# Editing a minibinder against a Chryseobacterium phosphatase

The starting design is a 77-residue minibinder that lays its N-terminal strand along the strands of its target, a HAD family phosphatase from Chryseobacterium. A loop and helices of the binder rest against a neighbouring target helix.

Target sequence: MEKRRCLSKFISKPYERNKWINFFLQKLNQKQKKVGLATMGIPSSIDFILDGLNVKRFFQQITGGVEVVKGKPDPEIFLKTLDKLQIEGKDAMVVEDSIGGIKAALAAGIKVVGITTTHSKEELLDNGCFQVIDDYSHIEIG

Starting binder: QQFIVIPSDLVPDINPDNLTPEQRARLKKAGPDIKEFRRRYIERHGEEAYEIAYPGKSGPDAQLYRDYQYLEEKEAQ

The two are predicted to dock like this:
């Protein structure tokens, strides 16, 4: 749906998404939830992003792309992250914006919240997300 | 219920036209690291596997690499 050729409309909103992530992670910390990061990013990218957003402290475990043999949509990265956190997939929830990431999480037995960064709500729901949000301010925590 | 948060949509809030010295240094390191990682991944697994694992237009590495390319082009002028 949002596959338009005007780059300014697809790129112009990253700071709005990012302003809520800190509040969300603080809320998870207050509820004593185990929080992990499973990203195909390399160490330099992970450091740049986490330092830039000042959120590194919220993640108990980080699994990067260099730690897996197969990337998303293979569930390996999520299975490794679950193992590091010592939780089962049925007790976890993942936020994803990519079809490959959704497939990987579902294959790992994890419920997925889709975020509409790249794909429409309809596409995200059609790919198996149980909830779809436009930003982290709208996510329900149990 | 326990959580895994996967920030594939996390993008650093930087202005490539007005970088701090630290941001510039980190970007100048990250860009070549991304390029070299891609080269090695393709050598080991093939280009198709890379494109499946790292769909190139929307991930944080892709955005960060574009910011790096912009910086390099600007400084070359």
């Amino acid at each position: 749906m949002e596959k338009r050729r005007c780059l300014s409309k697809f790129i112009s909103k990253p700071y709005e998404r990012n302003k809520w992530i800190n509040f969300f992670l603080q809320k998870l910390n207050q509820k004593q939830k185990k929080v992990g990061l499973a990203t195909m990013g390399i160490p330099s990218s992970i450091d740049f992003i986490l330092d830039g957003l000042n959120v590194k402290r919220f993640f108990q475990q980080i699994t990067g792309g260099v730690e897996v043999v197969k990337g998303k949509p293979d569930p390996e990265i999520f299975l490794k992250t679950l193992d590091k956190l010592q939780i089962e997939g049925k007790d976890a929830m993942v936020v994803e914006d990519s079809i490959g990431g959704i497939k990987a999480a579902l294959a790992a037995g994890i419920k997925v919240v889709g975020i509409t960064t790249t794909h429409s709500k309809e596409e995200l729901l059609d790919n198996g997300c149980f909830q779809v949000i436009d930003d982290y301010s709208h996510i329900e925590i149990g | 219920q326990q959580f895994i948060v996967i920030p594939s949509d996390l993008v650093p809030d930087i202005n490539p036209d007005n970088l701090t010295p630290e941001q510039r240094a980190r970007l100048k390191k990250a860009g070549p690291d991304i390029k070299e990682f891609r080269r090695r991944y393709i050598e080991r697994h093939g280009e198709e596997a890379y494109e499946i694992a790292y769909p190139g237009k929307s991930g944080p590495d892709a955005q960060l690499y574009r910011d790096y390319q912009y910086l390099e082009e600007k400084e070359a002028q």

All structures and binding outcomes here are a model's in silico predictions, not measurements. Each round edits the binder and compares it with the baseline, the best design so far.

## Round 1

Problem: Binder D33 hydrogen-bonds to target S44, and binder P60 packs against target I49. What do D33E and P60L do together?

Solution: The modelled interaction gets stronger, and both edits enter the baseline. E33 keeps the hydrogen bond, while L60 touches target S45 as well as I49. Leucine may cover this helix better, though neither edit is tested alone.

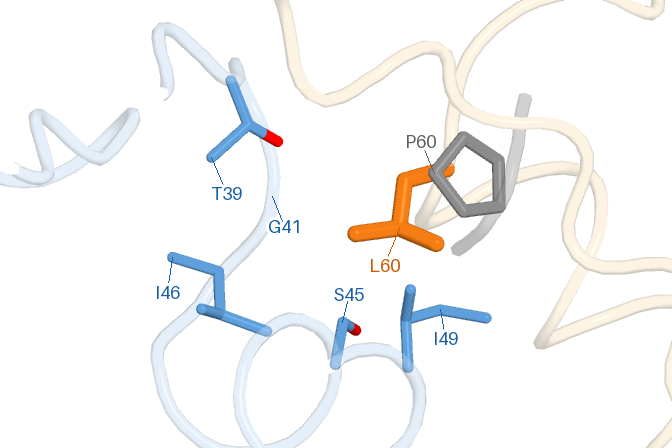
P60L near target S45 and I49, with the old side chain gray, the new one orange and target residues blue. Dashes in these pictures mark polar contacts in a single prediction; some don't hold up in repeat predictions, and the text doesn't count them.

## Round 2

Problem: Binder P7 grazes target L37, A38 and V95, S58 has no steady partner, and L60 touches target S45 and I49. How do P7S, S58D and L60R fare?

Solution: They come out behind in the prediction and are dropped. S7 hydrogen-bonds to target A38, K72 and E96, R60 bonds to target T39, and D58 stays unengaged. The new bonds may not repay the cost of taking polar groups out of water.

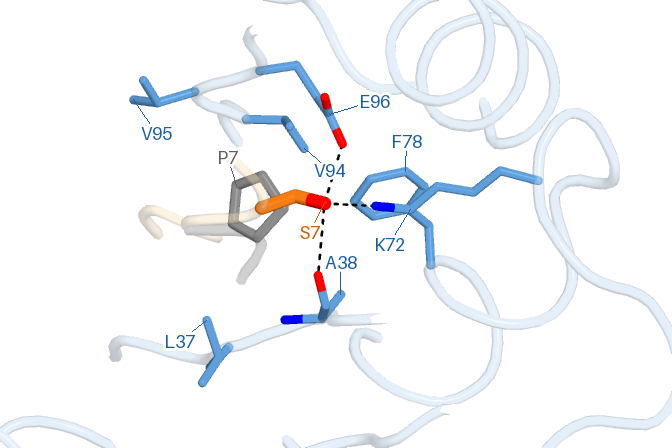
P7S near target A38, K72 and E96.

## Round 3

Problem: Binder R26 forms a salt bridge with target D51, while L60 and L64 cover target S45, I49 and F48. What follows from R26Y, L60N and L64Y?

Solution: The ranking holds about level, so the baseline stays. Y26 trades the salt bridge for a hydrogen bond to target S45, N60 loses steady contact, and Y64 lies against target F48 and I49. Gains and losses may cancel.

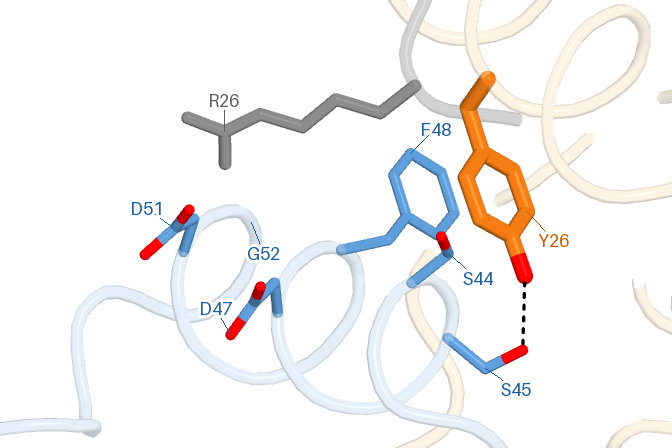
R26Y near target S45, F48 and D51.

## Round 4

Problem: Binder D13 touches target N18, and D61 hydrogen-bonds to target S45 and the backbone of I42. What happens with D13Q and D61Y?

Solution: A large predicted loss rules out the pair. The model cannot place the binder reliably. Tyrosine may be too bulky for aspartate's polar niche, but D13Q could contribute.

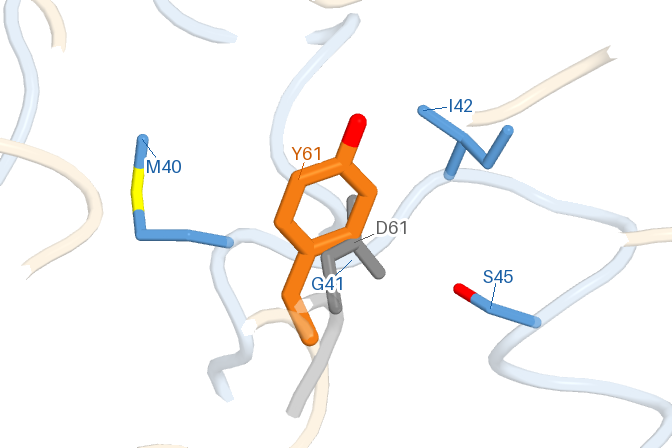
D61Y near target G41, I42 and S45.

## Round 5

Problem: Binder I4, in the strand, only brushes target K34, G36 and M93. Does I4F change the prediction?

Solution: It is essentially unchanged, and the edit is not kept. F4 settles against target F24, L28, M93 and I141. Binder E22 also approaches the like-charged target D51, possibly offsetting that packing.

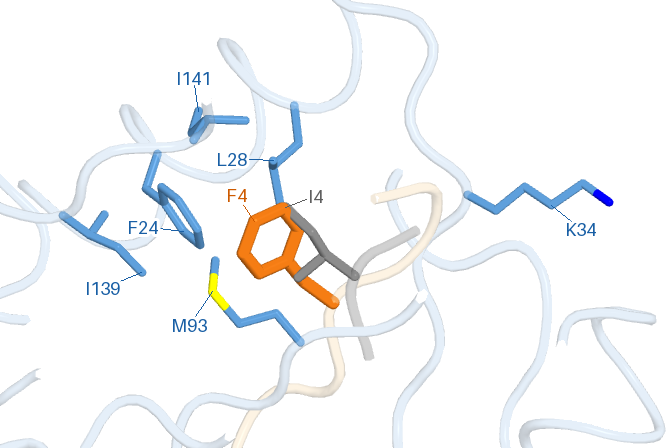
I4F near target F24, L28, M93 and I141.

## Round 6

Problem: Binder P7 has only slight contacts, I14 rests on target F48, and E72 has no steady partner. What do P7L, I14F and E72K bring?

Solution: The design ranks better and becomes the baseline, with a shifted pose. L7 packs against target I21, L25, F59 and V95 and makes backbone hydrogen bonds with G36 and A38. F14 spreads across target F48, I49, G52 and L53, while K72 remains unengaged.

Leucine offers the backbone NH that proline lacks, so better strand pairing and wider hydrophobic coverage plausibly share the credit.

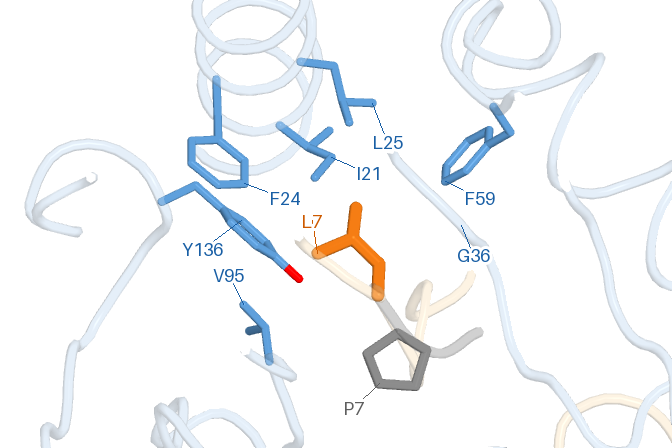
P7L near target I21, L25, F59 and V95.

## Round 7

Problem: Binder I4 now packs against target K34, L85, I87 and A92, and F37 in the first helix touches target I42 and V66. How do I4S and F37V compare?

Solution: The modelled interaction gets weaker, and both are discarded. S4 keeps its backbone pairing but loses target L85, I87 and A92, while V37 touches only I42. Uncovering the hydrophobic patch beside the strand is a possible cost.

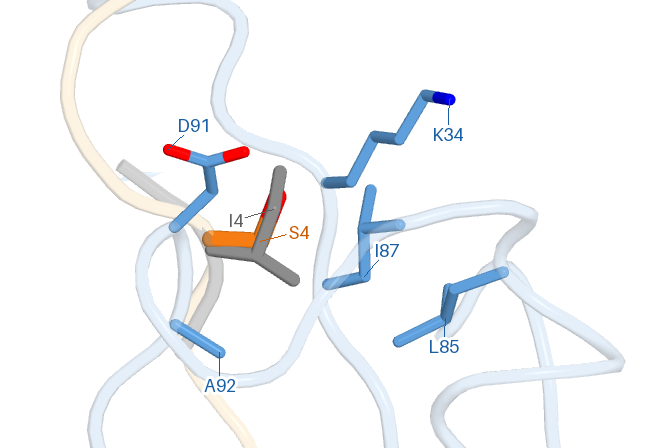
I4S near target K34, L85, I87 and A92.

## Round 8

Problem: Binder D67, in the third helix, makes no steady target contact. What does D67A do?

Solution: The prediction hardly moves, and the baseline stands. A67 finds no partner either, suggesting that this side chain contributes little to the interface.

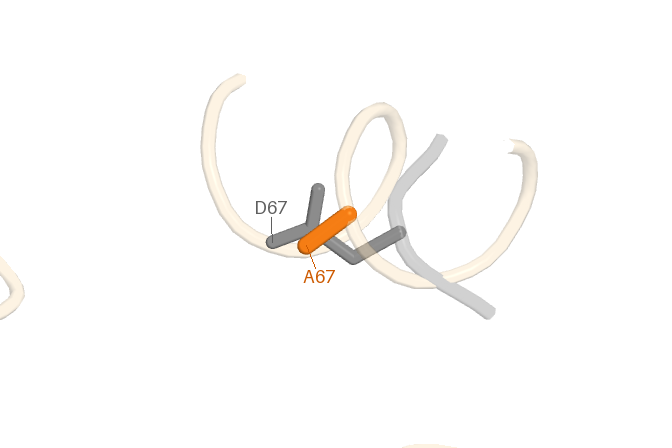
D67A, with no target residue close enough to draw.

## Round 9

Problem: Binder Q1 skims target K33 and D91, and I34 in the first helix packs against target I42. Where do Q1K and I34V rank?

Solution: They rank far worse and are set aside. K1 still skims target K33 and V34 still meets I42, but binder A30 and E33 lose target S44. The smaller valine may seat the helix differently, though its effect is not isolated.

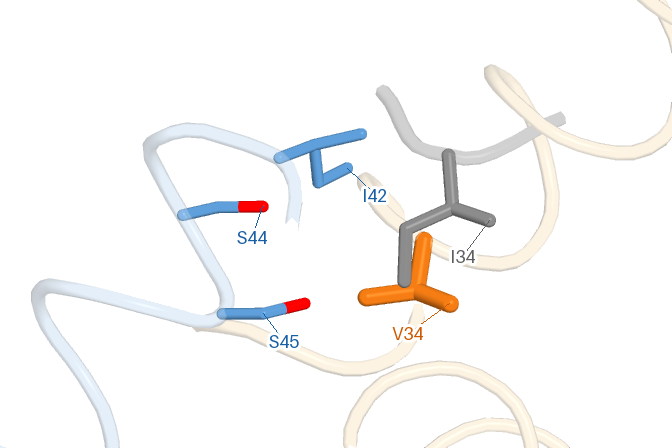
I34V near target I42, S44 and S45.

## Round 10

Problem: Binder V5 faces target F24, L28 and M93, while I6 faces target F78, T81, L82 and L85. Binder L60 covers target S45 and I49. What results from V5N, I6L and L60P?

Solution: The trio comes out behind in the prediction and is not kept. The pose shifts: N5 hydrogen-bonds to target E96, L6 moves to target F24, L25, V95 and Y136, and P60 retains only I49. Backbone pairing is lost along the strand, perhaps because valine and isoleucine suit that shape better.

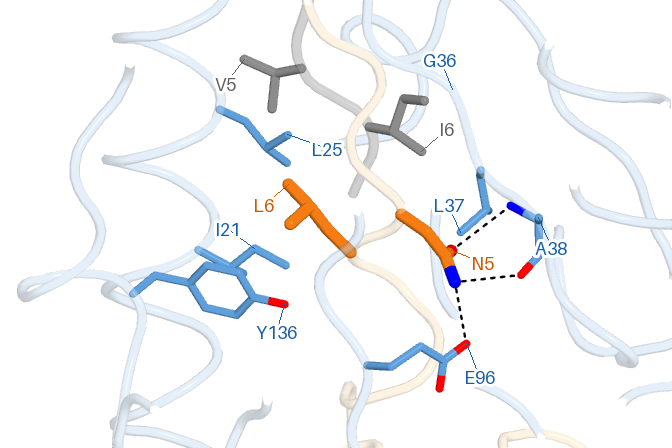
I6L and V5N near target L25, E96 and Y136, with the old binder laid onto the new pose.

## Round 11

Problem: Binder F37 lies against target I42 and V66. What is the effect of F37N alone?

Solution: It is expected to enhance affinity and joins the baseline. N37 touches only target I42. Elsewhere, binder L10 gains target L53, P12 regains I49, and E22 moves away from D51. Removing the ring may let the binder settle, but similar shifts occur in variants that do not improve, so the explanation is incomplete.

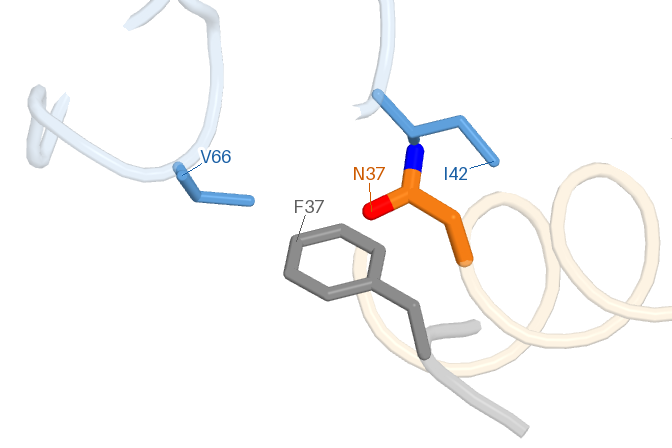
F37N near target I42 and V66.

## Round 12

Problem: Binder I6 packs against target F78, T81, L82 and L85, D17 has no steady partner, and I34 meets target I42. How do I6V, D17R and I34L perform?

Solution: The modelled interaction gets much weaker, so the baseline remains. No dependable pose emerges. Even conservative swaps may spoil a close fit at positions 6 and 34, but the three effects cannot be separated.

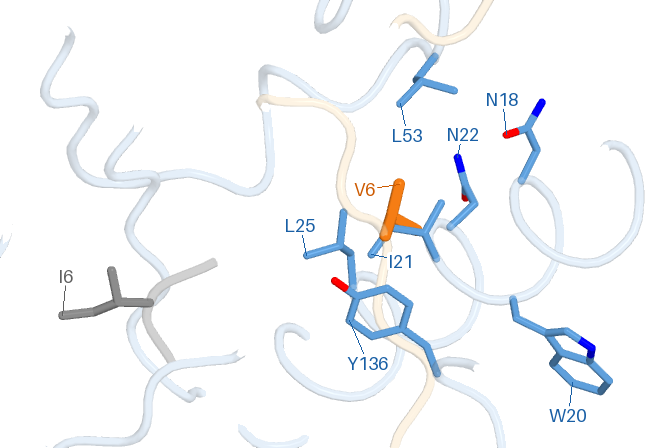
I6V near target I21, L25 and Y136, with the variant laid onto the earlier design's pose.

## Round 13

Problem: In the binder's loops, F3 touches target K33, D13 touches target P14, and P55 grazes target S98. What comes of F3Q, D13A and P55Q?

Solution: The prediction is roughly a tie, and none is adopted. Q3 makes only glancing contacts, A13 keeps target P14 and adds a backbone hydrogen bond to N18, and Q55 packs against target S98. These positions seem tolerant, although opposing effects could be hidden.

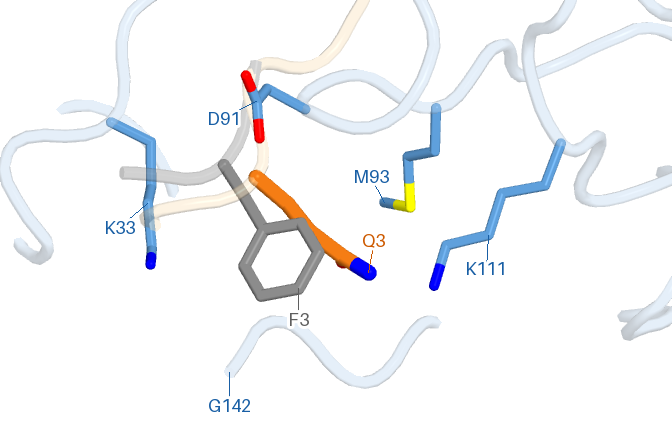
F3Q near target K33, D91, M93 and K111.

## Round 14

Problem: Binder I34 packs against target I42. How does I34E fare by itself?

Solution: It is expected to reduce affinity sharply and is dropped. The binder's placement becomes uncertain. Glutamate puts a charge against a hydrophobic partner, and the earlier valine and leucine variants hint that isoleucine's shape matters too.

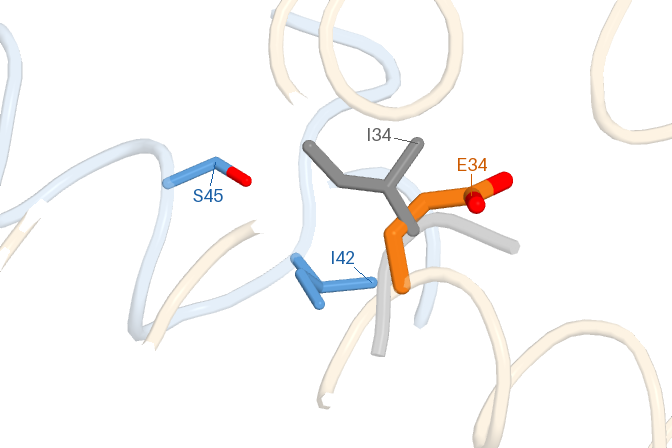
I34E near target I42 and S45.

## Round 15

Problem: Binder S8, just past the strand, hydrogen-bonds to target K72 and E96, while L19 brushes target F48. What do S8L and L19N do?

Solution: The result is a predicted loss, and the baseline holds. The pose shifts, L8 turns to target L37 and F59, and N19 has no steady contact. Leucine cannot replace serine's side-chain hydrogen bonds, which may help keep the strand aligned.

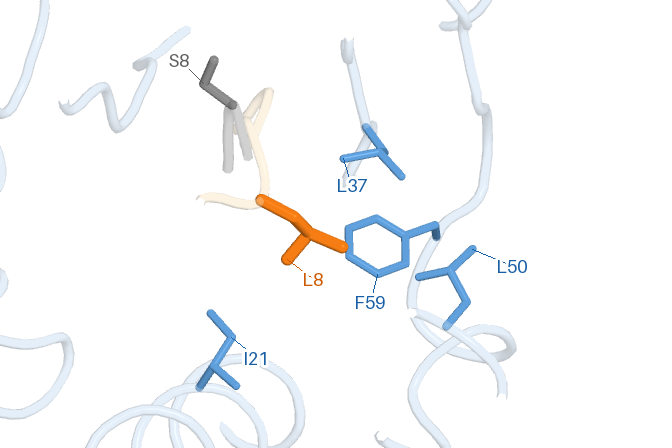
S8L near target L37 and F59, with the old binder laid onto the new pose.

## Round 16

Problem: Binder I4 packs against target K34, I87 and A92, and binder I34 against target I42. What happens with I4V and I34Y?

Solution: The pair falls far behind in the prediction and is discarded. The model finds no trustworthy arrangement. Tyrosine may crowd target I42, consistent with a need for isoleucine's shape, though I4V could add to the loss.

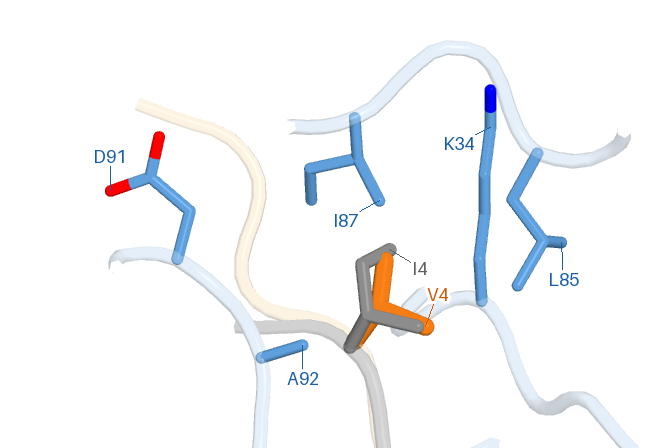
I4V near target K34, I87 and A92.

## The final design

The best design comes from round 11 and carries P7L, I14F, D33E, F37N, P60L and E72K. It ranks far better than the start, with a confidently predicted interface.

Final binder: QQFIVILSDLVPDFNPDNLTPEQRARLKKAGPEIKENRRRYIERHGEEAYEIAYPGKSGLDAQLYRDYQYLKEKEAQ

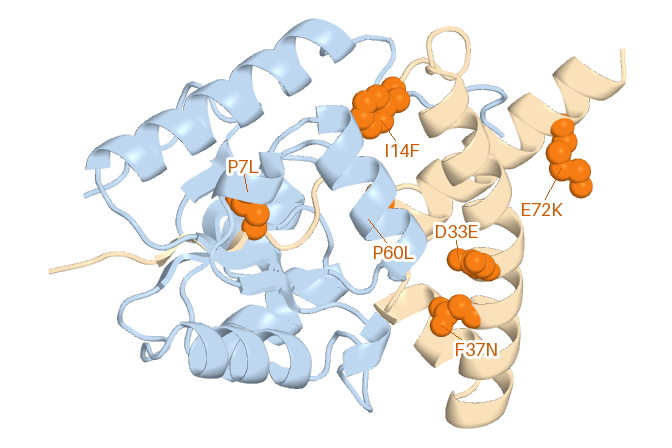
The final complex, with the target pale blue, the binder pale orange and side chains that differ from the start as orange spheres.

## What this target wants

The predictions favor a hydrophobic strand at binder positions 4 to 7, paired through its backbone with target K34 to A38 and D91 to V95. Its side chains, I4, V5, I6 and L7, alternate between hydrophobic patches. Small, polar S8 follows, bonding to target K72 and E96.

Along the target helix, they favor hydrophobic cover of F48, I49 and L53 by binder L10, P12, F14, L60 and L64. Polar partners complete this face: binder E33 with target S44, and binder D61 with target S45 and the I42 backbone.

Against target I42, they favor isoleucine at binder position 34 and asparagine over phenylalanine at 37. Every variant replacing I34 ranks far worse, although only glutamate is tested alone.

On weaker evidence from combined edits, the predictions favor avoiding polar side chains or proline within the strand, and bulky replacements for S8 or D61.